Substitutions in a minibinder directed at Imm1

The target was the immunity protein Imm1 from Actinosynnema sp. ALI-1.44.

Target sequence: MVVVTLDGLDEQGDKSVIATTPAELDGALNRLRLLSRGRPVLAEASVENPMAVLSIGVHGDRGVLYYSGADHVEGAFSTGDSGSDVPEILYYYMGSDTSFPPNSEIPIEAVRQAAHEFMTTGQRPTGVQWQPRPAQTGPVESEWPL

Starting binder sequence: MSAKEEAFEELYRLMKEFGFVDEVEELPEAAFRFFMRRVKHRLSSSRMRRYRRLFRHNRDEVLEYVRRQRR

Predicted complex (target, then binder):
Amino acid sequence: MVVVTLDGLDEQGDKSVIATTPAELDGALNRLRLLSRGRPVLAEASVENPMAVLSIGVHGDRGVLYYSGADHVEGAFSTGDSGSDVPEILYYYMGSDTSFPPNSEIPIEAVRQAAHEFMTTGQRPTGVQWQPRPAQTGPVESEWPL
Amino acid sequence: MSAKEEAFEELYRLMKEFGFVDEVEELPEAAFRFFMRRVKHRLSSSRMRRYRRLFRHNRDEVLEYVRRQRR
């Protein structure tokens, strides 16, 4: 069991939430679900020593995960069971859009279970199928949004 | 220098000031998120969003910029 710091739950964006127990983690996940009533939203859960991050997205009865840590330096996204025909989807972290690859959404209960495993181990959840970050194709655009 | 490259330079200088250059090069996704938490007291919300978008959309270019600065 490790201490998890969650960001993205504070409406003003200046406070982290610290979860030291499974009940506190459930409370944070419930807050995230309430924030998601208008659009898909993301929180970033992190642990230290060693550093690892689990991005947790909620979209109604579905959600997404992204993991990066020393065991998976390039990061990985959750994989659903709908195949590659499902388009990419945007989740919003503190008002900023984050793209998740096609077929990354999984049932919300799988998201909750993965968050608890992350709190237990500080490592990539094993109850989820993972896909790599999509390869960048073509020349890199130099254009800067806004 | 383009606006994008100016943003890379700004981000690099902040990462260097806060001691995250090595970590971002070694463990870019996790270290970047830790760095953003550390620096958020120095930046406006709009600037925080810009750096997150910059890194999300241009991660490999940011890492290449970091590598070039260290050579």

All structures and binding outcomes described here were computed from models of the complex, and none was measured.

Step 1. F34W enlarged a side chain in the binder's third helix, where Phe34 had rested against target Ser46, Glu48, Met51 and Val53. With this substitution, the complex was predicted to be far less stable than that of the starting design. The variant could not be placed reliably on the target, so no new contacts could be assigned. The indole may have been too bulky for a surface that accommodated a phenyl ring. The starting design was retained.

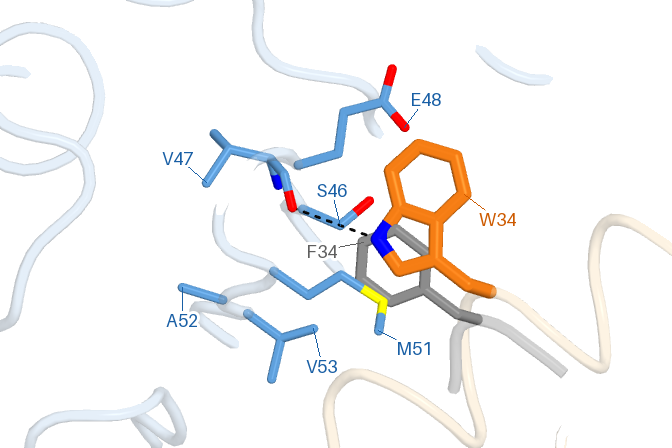
F34W is shown near target Ser46, Glu48, Met51 and Val53, with the old side chain in gray, the new one in orange and target residues in blue. Each close-up shows one of several predicted models, with close polar atoms joined by dashes; the text follows the consensus of the predictions, so the two can differ.

Step 2. K40R altered a third-helix lysine that had formed a salt bridge with target Asp7. Once it was made, binding was expected to be better. Arg40 preserved the bridge and added a hydrogen bond to target Ser16, while binder Ala30 met target Val53. The broad guanidinium group probably served the carboxylate and the hydroxyl together more easily than a lysine amine could. K40R was carried forward.

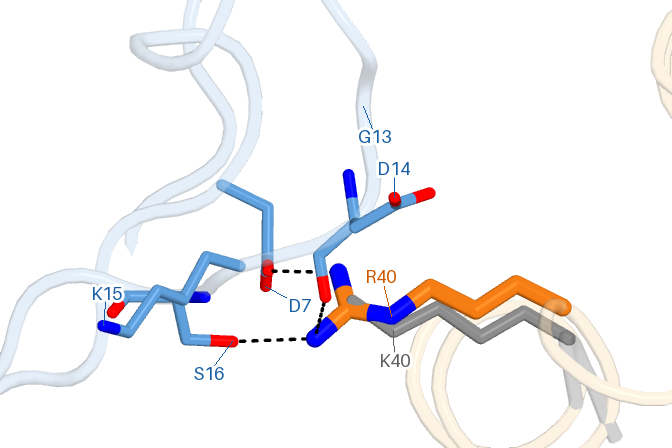
K40R is shown beside target Asp7 and the stretch from Gly13 to Ser16.

Step 3. L27N changed the loop before the binder's third helix, where Leu27 had touched target Met51, Gly69 and Val73. The prediction classed the variant as affinity-preserving relative to the best design so far. Asn27 hydrogen-bonded to the Met51 backbone and stayed against Gly69, but binder Ala30, Arg49 and Arg56 lost their respective contacts with target Val53, Ser96 and Asp97. The polar gain may have been offset by these losses. Leucine stayed in place.

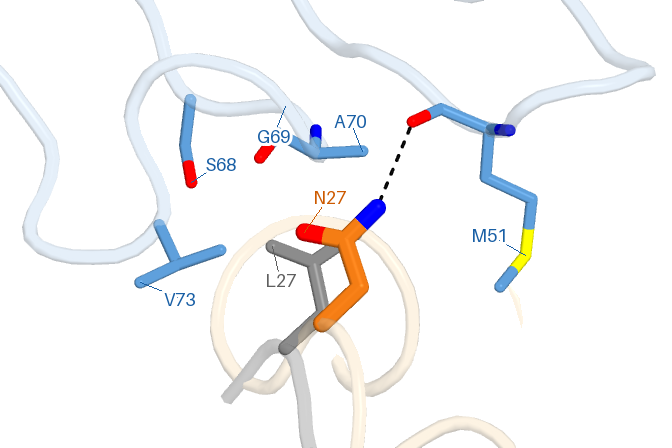
L27N is shown among target Met51, Gly69, Ala70 and Val73.

Step 4. R53K replaced an arginine of the binder's fourth helix that had been paired with target Asp97. The computed verdict was that the change was inconsequential. Lys53 only grazed target Ser96 and Asp97, which suggested that the salt bridge had contributed little, as is common for ion pairs open to water. The substitution was not adopted.

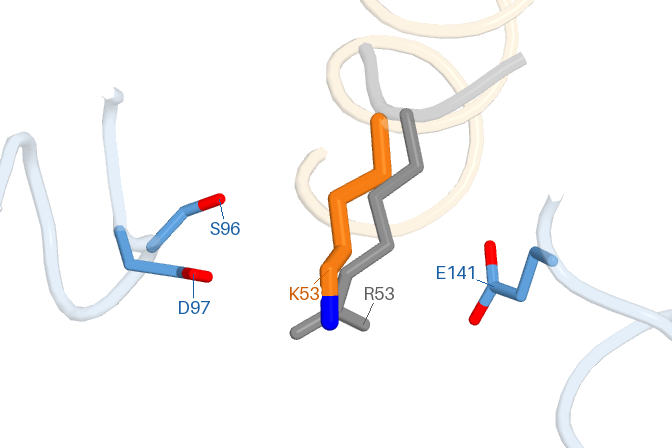
R53K is shown with target Ser96, Asp97 and Glu141.

Step 5. The binder was changed by K4L/R33H/H57R. Lys4, in the first helix, had touched target Trp144; Arg33, in the third, had bridged to target Glu44 and lain against Val53 and Tyr66, close to the like charge of target Arg133; His57, in the fourth, had lacked a steady partner. What followed was a predicted enhancement of binding. Leu4 made no lasting contact, His33 settled against target Asp7, Glu44 and Val53, and Arg57 reached target Val140. Binder Tyr51, Arg56 and Arg59 gained packing with target Trp144, Thr98 and Arg133, respectively, although binder Glu29 lost its hydrogen bond to target Tyr66. Relief of repulsion near Arg133 was a plausible contribution, but no single substitution could be credited. All three joined K40R in the best design so far.

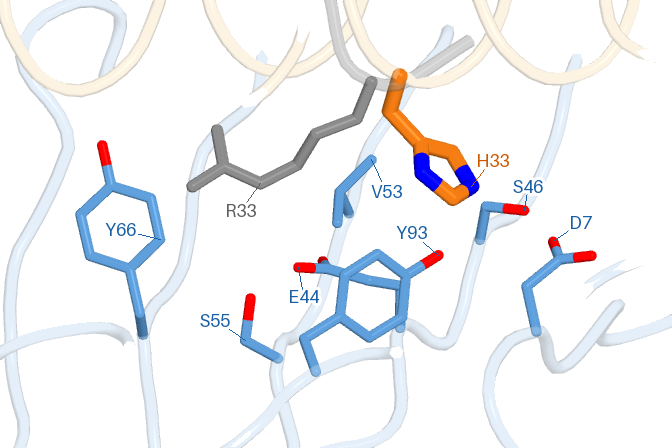
R33H is shown with target Asp7, Glu44, Ser46, Val53 and Tyr66.

Step 6. L27M exchanged the loop leucine, then in contact with target Met51, Gly69, Ala70 and Val73, for a more flexible nonpolar residue. With methionine there, the modelled complex was about as stable as before. Met27 covered the same patch apart from Gly69, and apparently did much the same job. Elsewhere, binder His33 gained hydrogen bonds to target Glu44 and Ser46, binder Leu4 took over from Tyr51 against target Trp144, and binder Arg57 left target Val140. The variant was set aside.

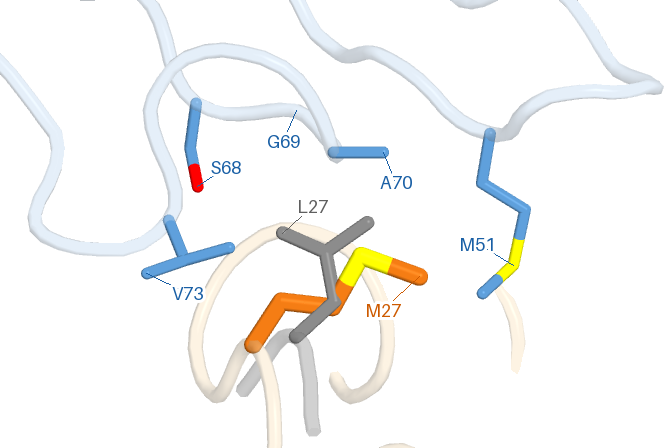
L27M is shown near target Met51, Gly69, Ala70 and Val73.

Step 7. A7V/E23D/R40S altered each of the binder's first three helices. Ala7 had touched target Trp144, Glu23 had leaned on target Met51, and Arg40 had engaged target Asp7 and Ser16 while lying along Asp14 and Lys15. With these substitutions made, binding was expected to be far poorer. Val7 still met Trp144, but Asp23 scarcely reached Met51 and Ser40 had no steady partner. Loss of the arginine's salt bridge and hydrogen bond was a likely cause, although the other substitutions may have shared in the effect. None was kept.

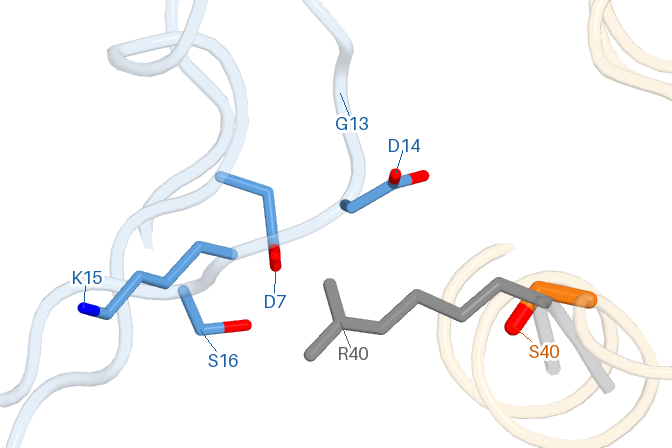
R40S is shown beside target Asp7, Asp14, Lys15 and Ser16.

Step 8. R59H removed a fourth-helix arginine that had lain against target Arg133 despite their like charges. The variant was predicted to be affinity-lowering. His59 still touched Arg133, while binder Arg57 traded target Val140 for a salt bridge with target Asp97. These contacts did not readily explain the decline, since easing a repulsion would ordinarily help. Arg59 was retained.

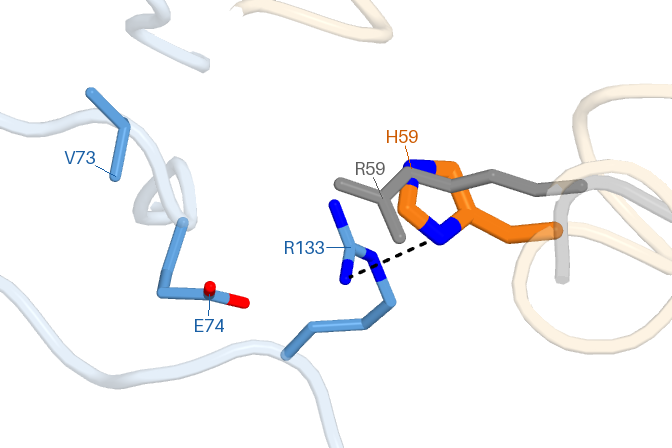
R59H is shown with target Val73, Glu74 and Arg133.

Step 9. H33K placed a flexible cation in the third helix, where histidine had fitted against target Asp7, Glu44 and Val53. The computed verdict was detrimental. Lys33 formed a salt bridge with Glu44 and kept Val53 but no longer touched Asp7, and binder Arg59 lost its packing against target Arg133. The site seemed to suit a compact, largely neutral ring better than a long charged chain, even one that found a counterion. Histidine remained.

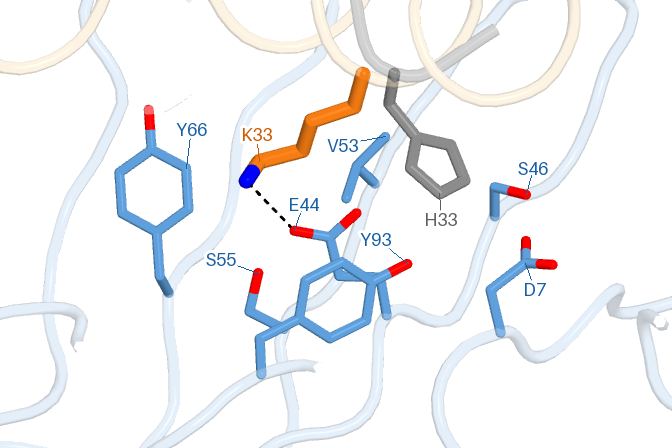
H33K is shown among target Asp7, Glu44, Ser46 and Val53.

Step 10. The binder was changed by L54E at a fourth-helix position that had rested on target Trp144. The predicted consequence was impaired binding. Glu54 found no stable contact, and binder Arg40, Arg57 and Arg59 lost packing with target Lys15, Val140 and Arg133, respectively. A strongly hydrated carboxylate was presumably a poor replacement for leucine beside an indole ring. Leu54 was kept.

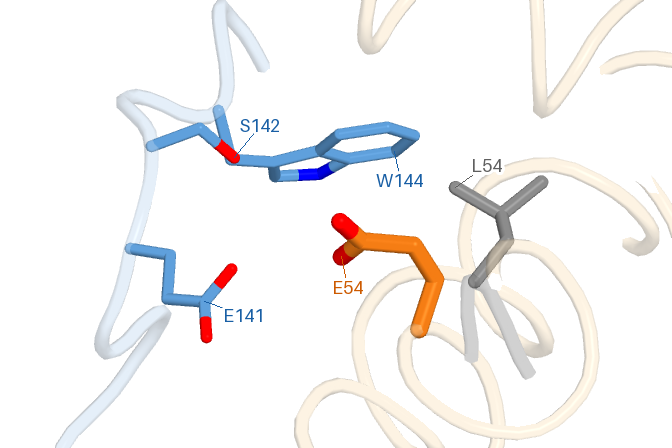
L54E is shown near target Glu141, Ser142 and Trp144.

Step 11. E29R reversed the charge of a third-helix residue that had paired with target Arg133 and touched target Tyr66 and Ser68. Given this substitution, the complex was predicted to be about as stable as before. Arg29 remained against Tyr66 and Ser68 and bridged to target Glu44 instead. Binder Asp60 took up the pairing with Arg133, and binder Ala30 met target Ala52. With both charges available nearby on the target, one arrangement of ion pairs apparently stood in for another. The best design so far kept Glu29.

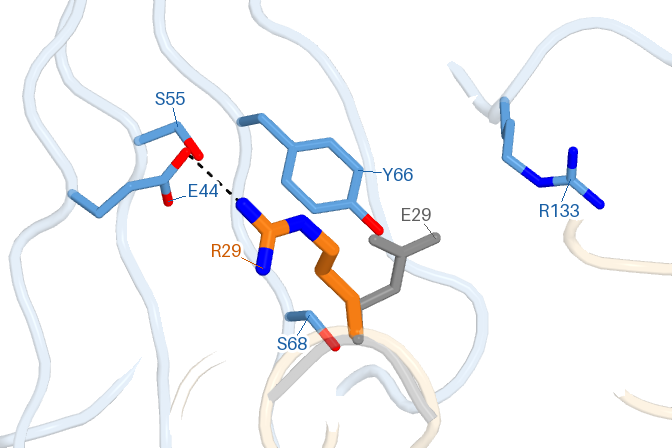
E29R is shown with target Glu44, Tyr66, Ser68 and Arg133.

Step 12. Y51L replaced a fourth-helix tyrosine that had lain against target Trp144. After this change, binding was expected to be comparable. Leu51 only brushed the tryptophan, while binder Arg57 moved from target Val140 to a salt bridge with target Glu143. Either the aromatic contact was worth little or the new ion pair made up for it. The substitution was not carried forward.

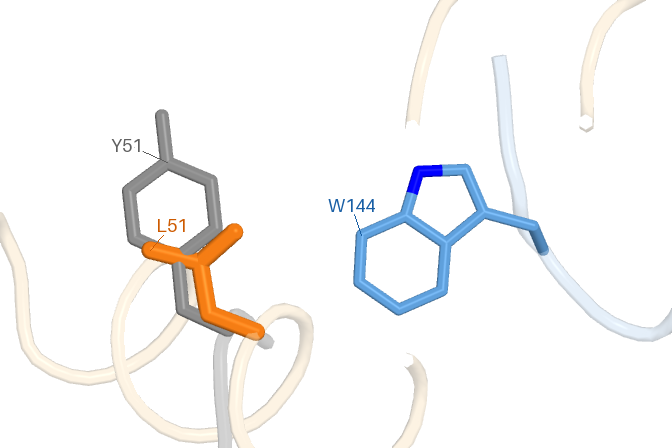
Y51L is shown next to target Trp144.

Step 13. R40W put a large aromatic residue where the binder's arginine had bonded to target Asp7 and Ser16 and touched Asp14 and Lys15. The prediction marked the variant as affinity-lowering. Trp40 hydrogen-bonded to the backbone of target Gly13 and lay against Gly13, Asp14 and Met94, and binder Arg57 gained a bridge to target Asp97. These additions seemingly did not repay the loss of the interactions with Asp7 and Ser16. Arg40 stayed.

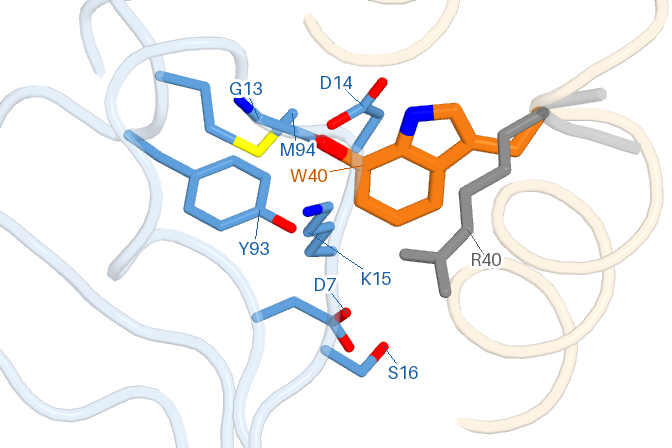
R40W is shown with target Asp7, Gly13, Asp14, Ser16 and Met94.

Step 14. F34W was tried again, now in the binder carrying K4L/R33H/K40R/H57R, where Phe34 had touched target Ser46, Glu48 and Met51. The computed verdict was strongly detrimental. This time Trp34 could be placed, and it met the same target residues, so the identity of its partners did not explain the result. A large penalty in both backgrounds pointed to a mismatch of size or shape. Phenylalanine was retained.

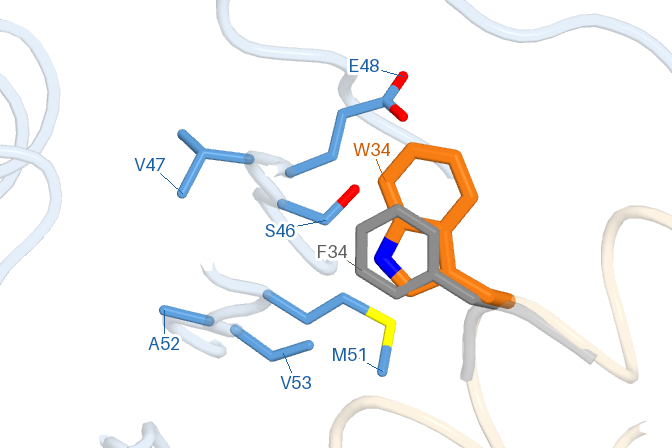
F34W is shown against target Ser46, Glu48 and Met51.

Step 15. The binder was changed by L27K/F34S/R37K. Leu27 had covered target Met51, Gly69, Ala70 and Val73, and Phe34 had met target Ser46, Glu48 and Met51. Arg37, a helical turn further on, had touched target Thr5, bridged to Asp7 and hydrogen-bonded to Ser46. A severe impairment of binding was predicted. No dependable arrangement of the complex emerged, leaving the new contacts unknown. Removing nonpolar surface while disturbing a polar network may have cost the third helix its seating, but the effects could not be separated. The variant was discarded.

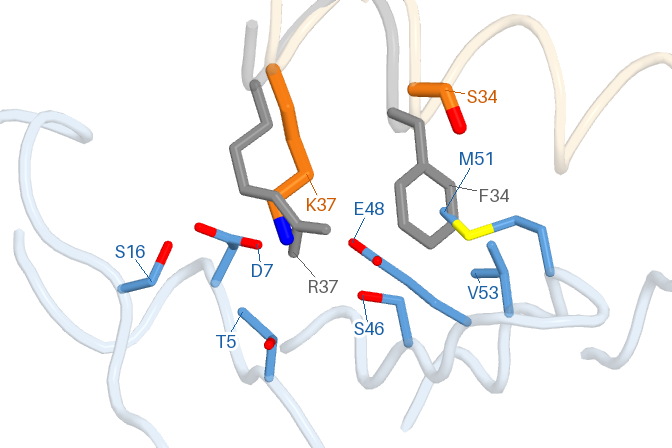
R37K and F34S are shown with target Thr5, Asp7, Ser46, Glu48 and Met51.

Step 16. A3M/R52E/L54Y affected the binder's first and fourth helices. Ala3 had only skimmed target Trp144, Arg52 had lain against target Tyr93 and Met94, and Leu54 had rested on Trp144. With these substitutions, the modelled complex was far less stable. Met3 had no steady contact, Glu52 hardly reached Tyr93, and Tyr54 remained on Trp144. Arginine lies more favorably against an aromatic ring than glutamate does, which made R52E a reasonable suspect, though it was not tested alone. None of the three was adopted.

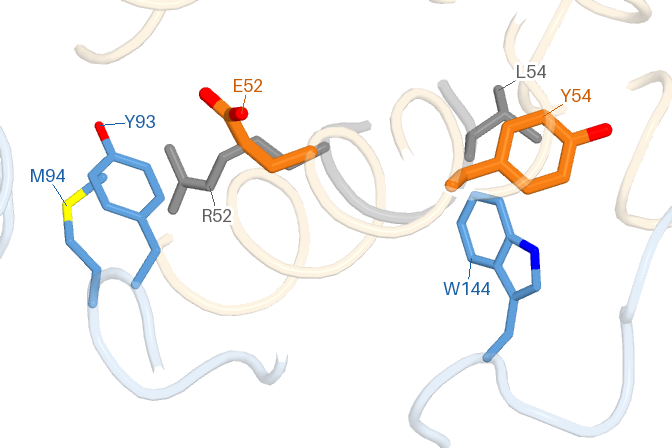
R52E and L54Y are shown with target Tyr93, Met94 and Trp144.

Step 17. R37H shortened the third-helix side chain that had linked target Thr5, Asp7 and Ser46. With this single change, binding was expected to be far poorer. His37 gave up those partners for a hydrogen bond to target Ser16, and binder His33 also lost touch with Asp7. New hydrogen bonds from His33 to target Glu44 and Ser46, and from binder Glu29 to target Tyr66, did not compensate. The position probably required both the reach and the charge of arginine, which was kept.

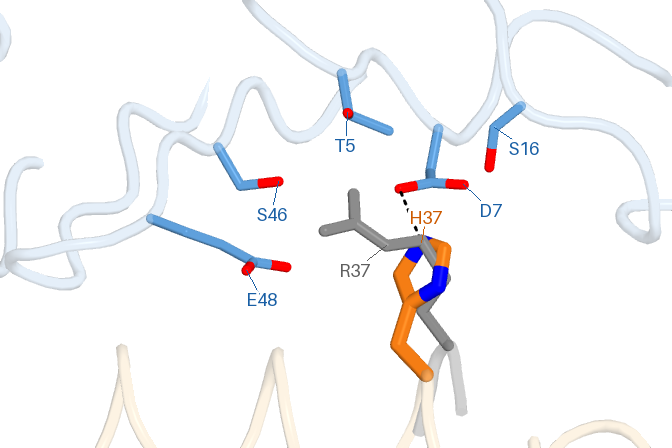
R37H is shown among target Thr5, Asp7, Ser16 and Ser46.

Step 18. L27N was revisited, this time with the substitutions of step 5 present and with binder Leu27 lying against target Met51, Gly69, Ala70 and Val73. The variant was predicted to be affinity-enhancing. Asn27 again hydrogen-bonded to the Met51 backbone and touched Gly69. Binder Glu29 regained its hydrogen bond to target Tyr66, and binder Ala30 and Phe34 reached target Ala52 and Val47, respectively, while binder Ala7 and Tyr51 left target Trp144. Because the asparagine's own contacts matched those in step 3, the different outcome probably arose from its surroundings, perhaps a closer seating of the third helix. L27N was carried forward.

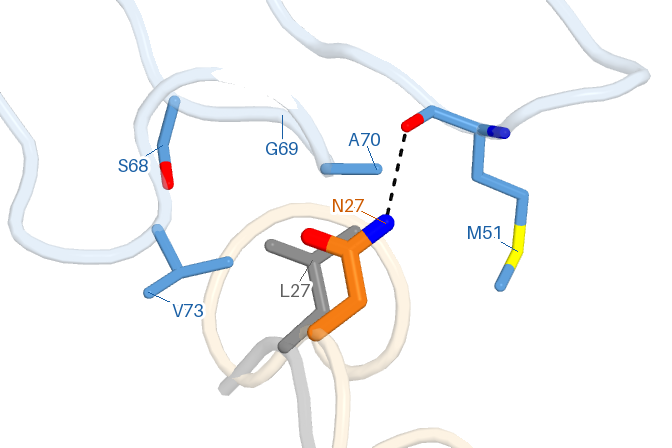
L27N is shown beside target Met51, Gly69, Ala70 and Val73.

Step 19. F34L/R40K/R57F was made in this new background. Phe34 had covered target Ser46, Val47, Glu48 and Met51, Arg40 had joined target Asp7 and Ser16, and Arg57 had made a backbone hydrogen bond with target Gln136. The computed verdict was strongly detrimental. Leu34 reached only Glu48 and Met51. Lys40 kept the Asp7 bridge but exchanged Ser16 for the backbone of target Asp14, and Phe57 merely grazed target Pro139 and Glu143. Binder Glu29 and Arg59 lost their holds on target Tyr66 and Glu74, while binder Leu4 and Leu54 returned to target Trp144. Step 2 suggested that reverting to lysine carried a cost, and the reduced coverage at position 34 may have added to it. The variant was not kept.

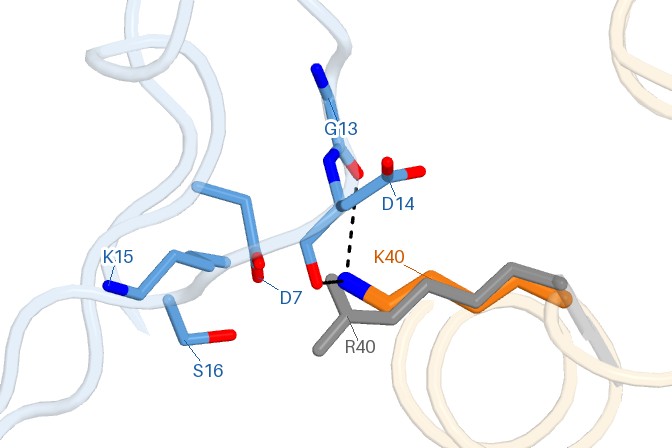
R40K is shown with target Asp7, Asp14 and Ser16.

The best design overall was that of step 18. It carried K4L/L27N/R33H/K40R/H57R and was predicted to bind far better than the starting design.

Final binder sequence: MSALEEAFEELYRLMKEFGFVDEVEENPEAAFHFFMRRVRHRLSSSRMRRYRRLFRRNRDEVLEYVRRQRR

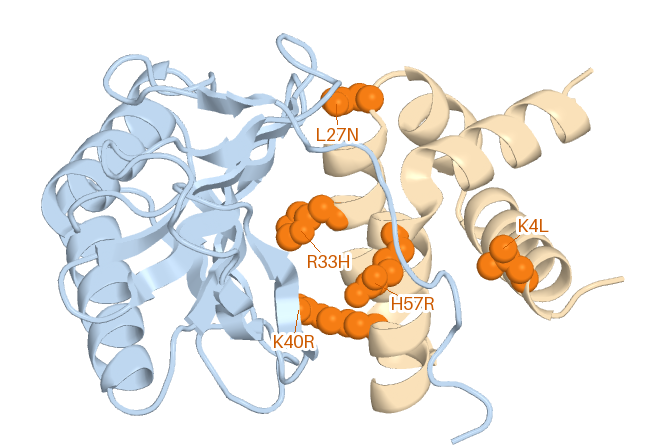
The whole final complex is shown with the target in pale blue, the binder in pale orange and the side chains that differ from the start as orange spheres.

Taken together, the predictions favored a binder whose third helix carried the interface across the target's strands. They favored phenylalanine at binder position 34, against target Ser46, Val47, Glu48 and Met51, and arginines at positions 37 and 40, both paired with target Asp7 and hydrogen-bonded to Ser46 and Ser16, respectively. At position 33, a compact histidine beside target Glu44 and Val53 was preferred to lysine. At loop position 27, an asparagine able to bond to the backbone of target Met51 matched or surpassed leucine, depending on the rest of the binder.

In the fourth helix, the predictions favored keeping Arg59, a nonpolar residue at position 54 and, less certainly, Arg52 against target Tyr93 and Met94. Binder positions 29, 51 and 53 tolerated the substitutions tried, and the final interface did without steady contact with target Trp144. The changes to avoid, on these predictions, were tryptophan at 34 or 40, histidine at 37 or 59, lysine at 33 and glutamate at 54. Smaller residues at 34 and serine at 40 were also disfavored, although they were seen only alongside other substitutions.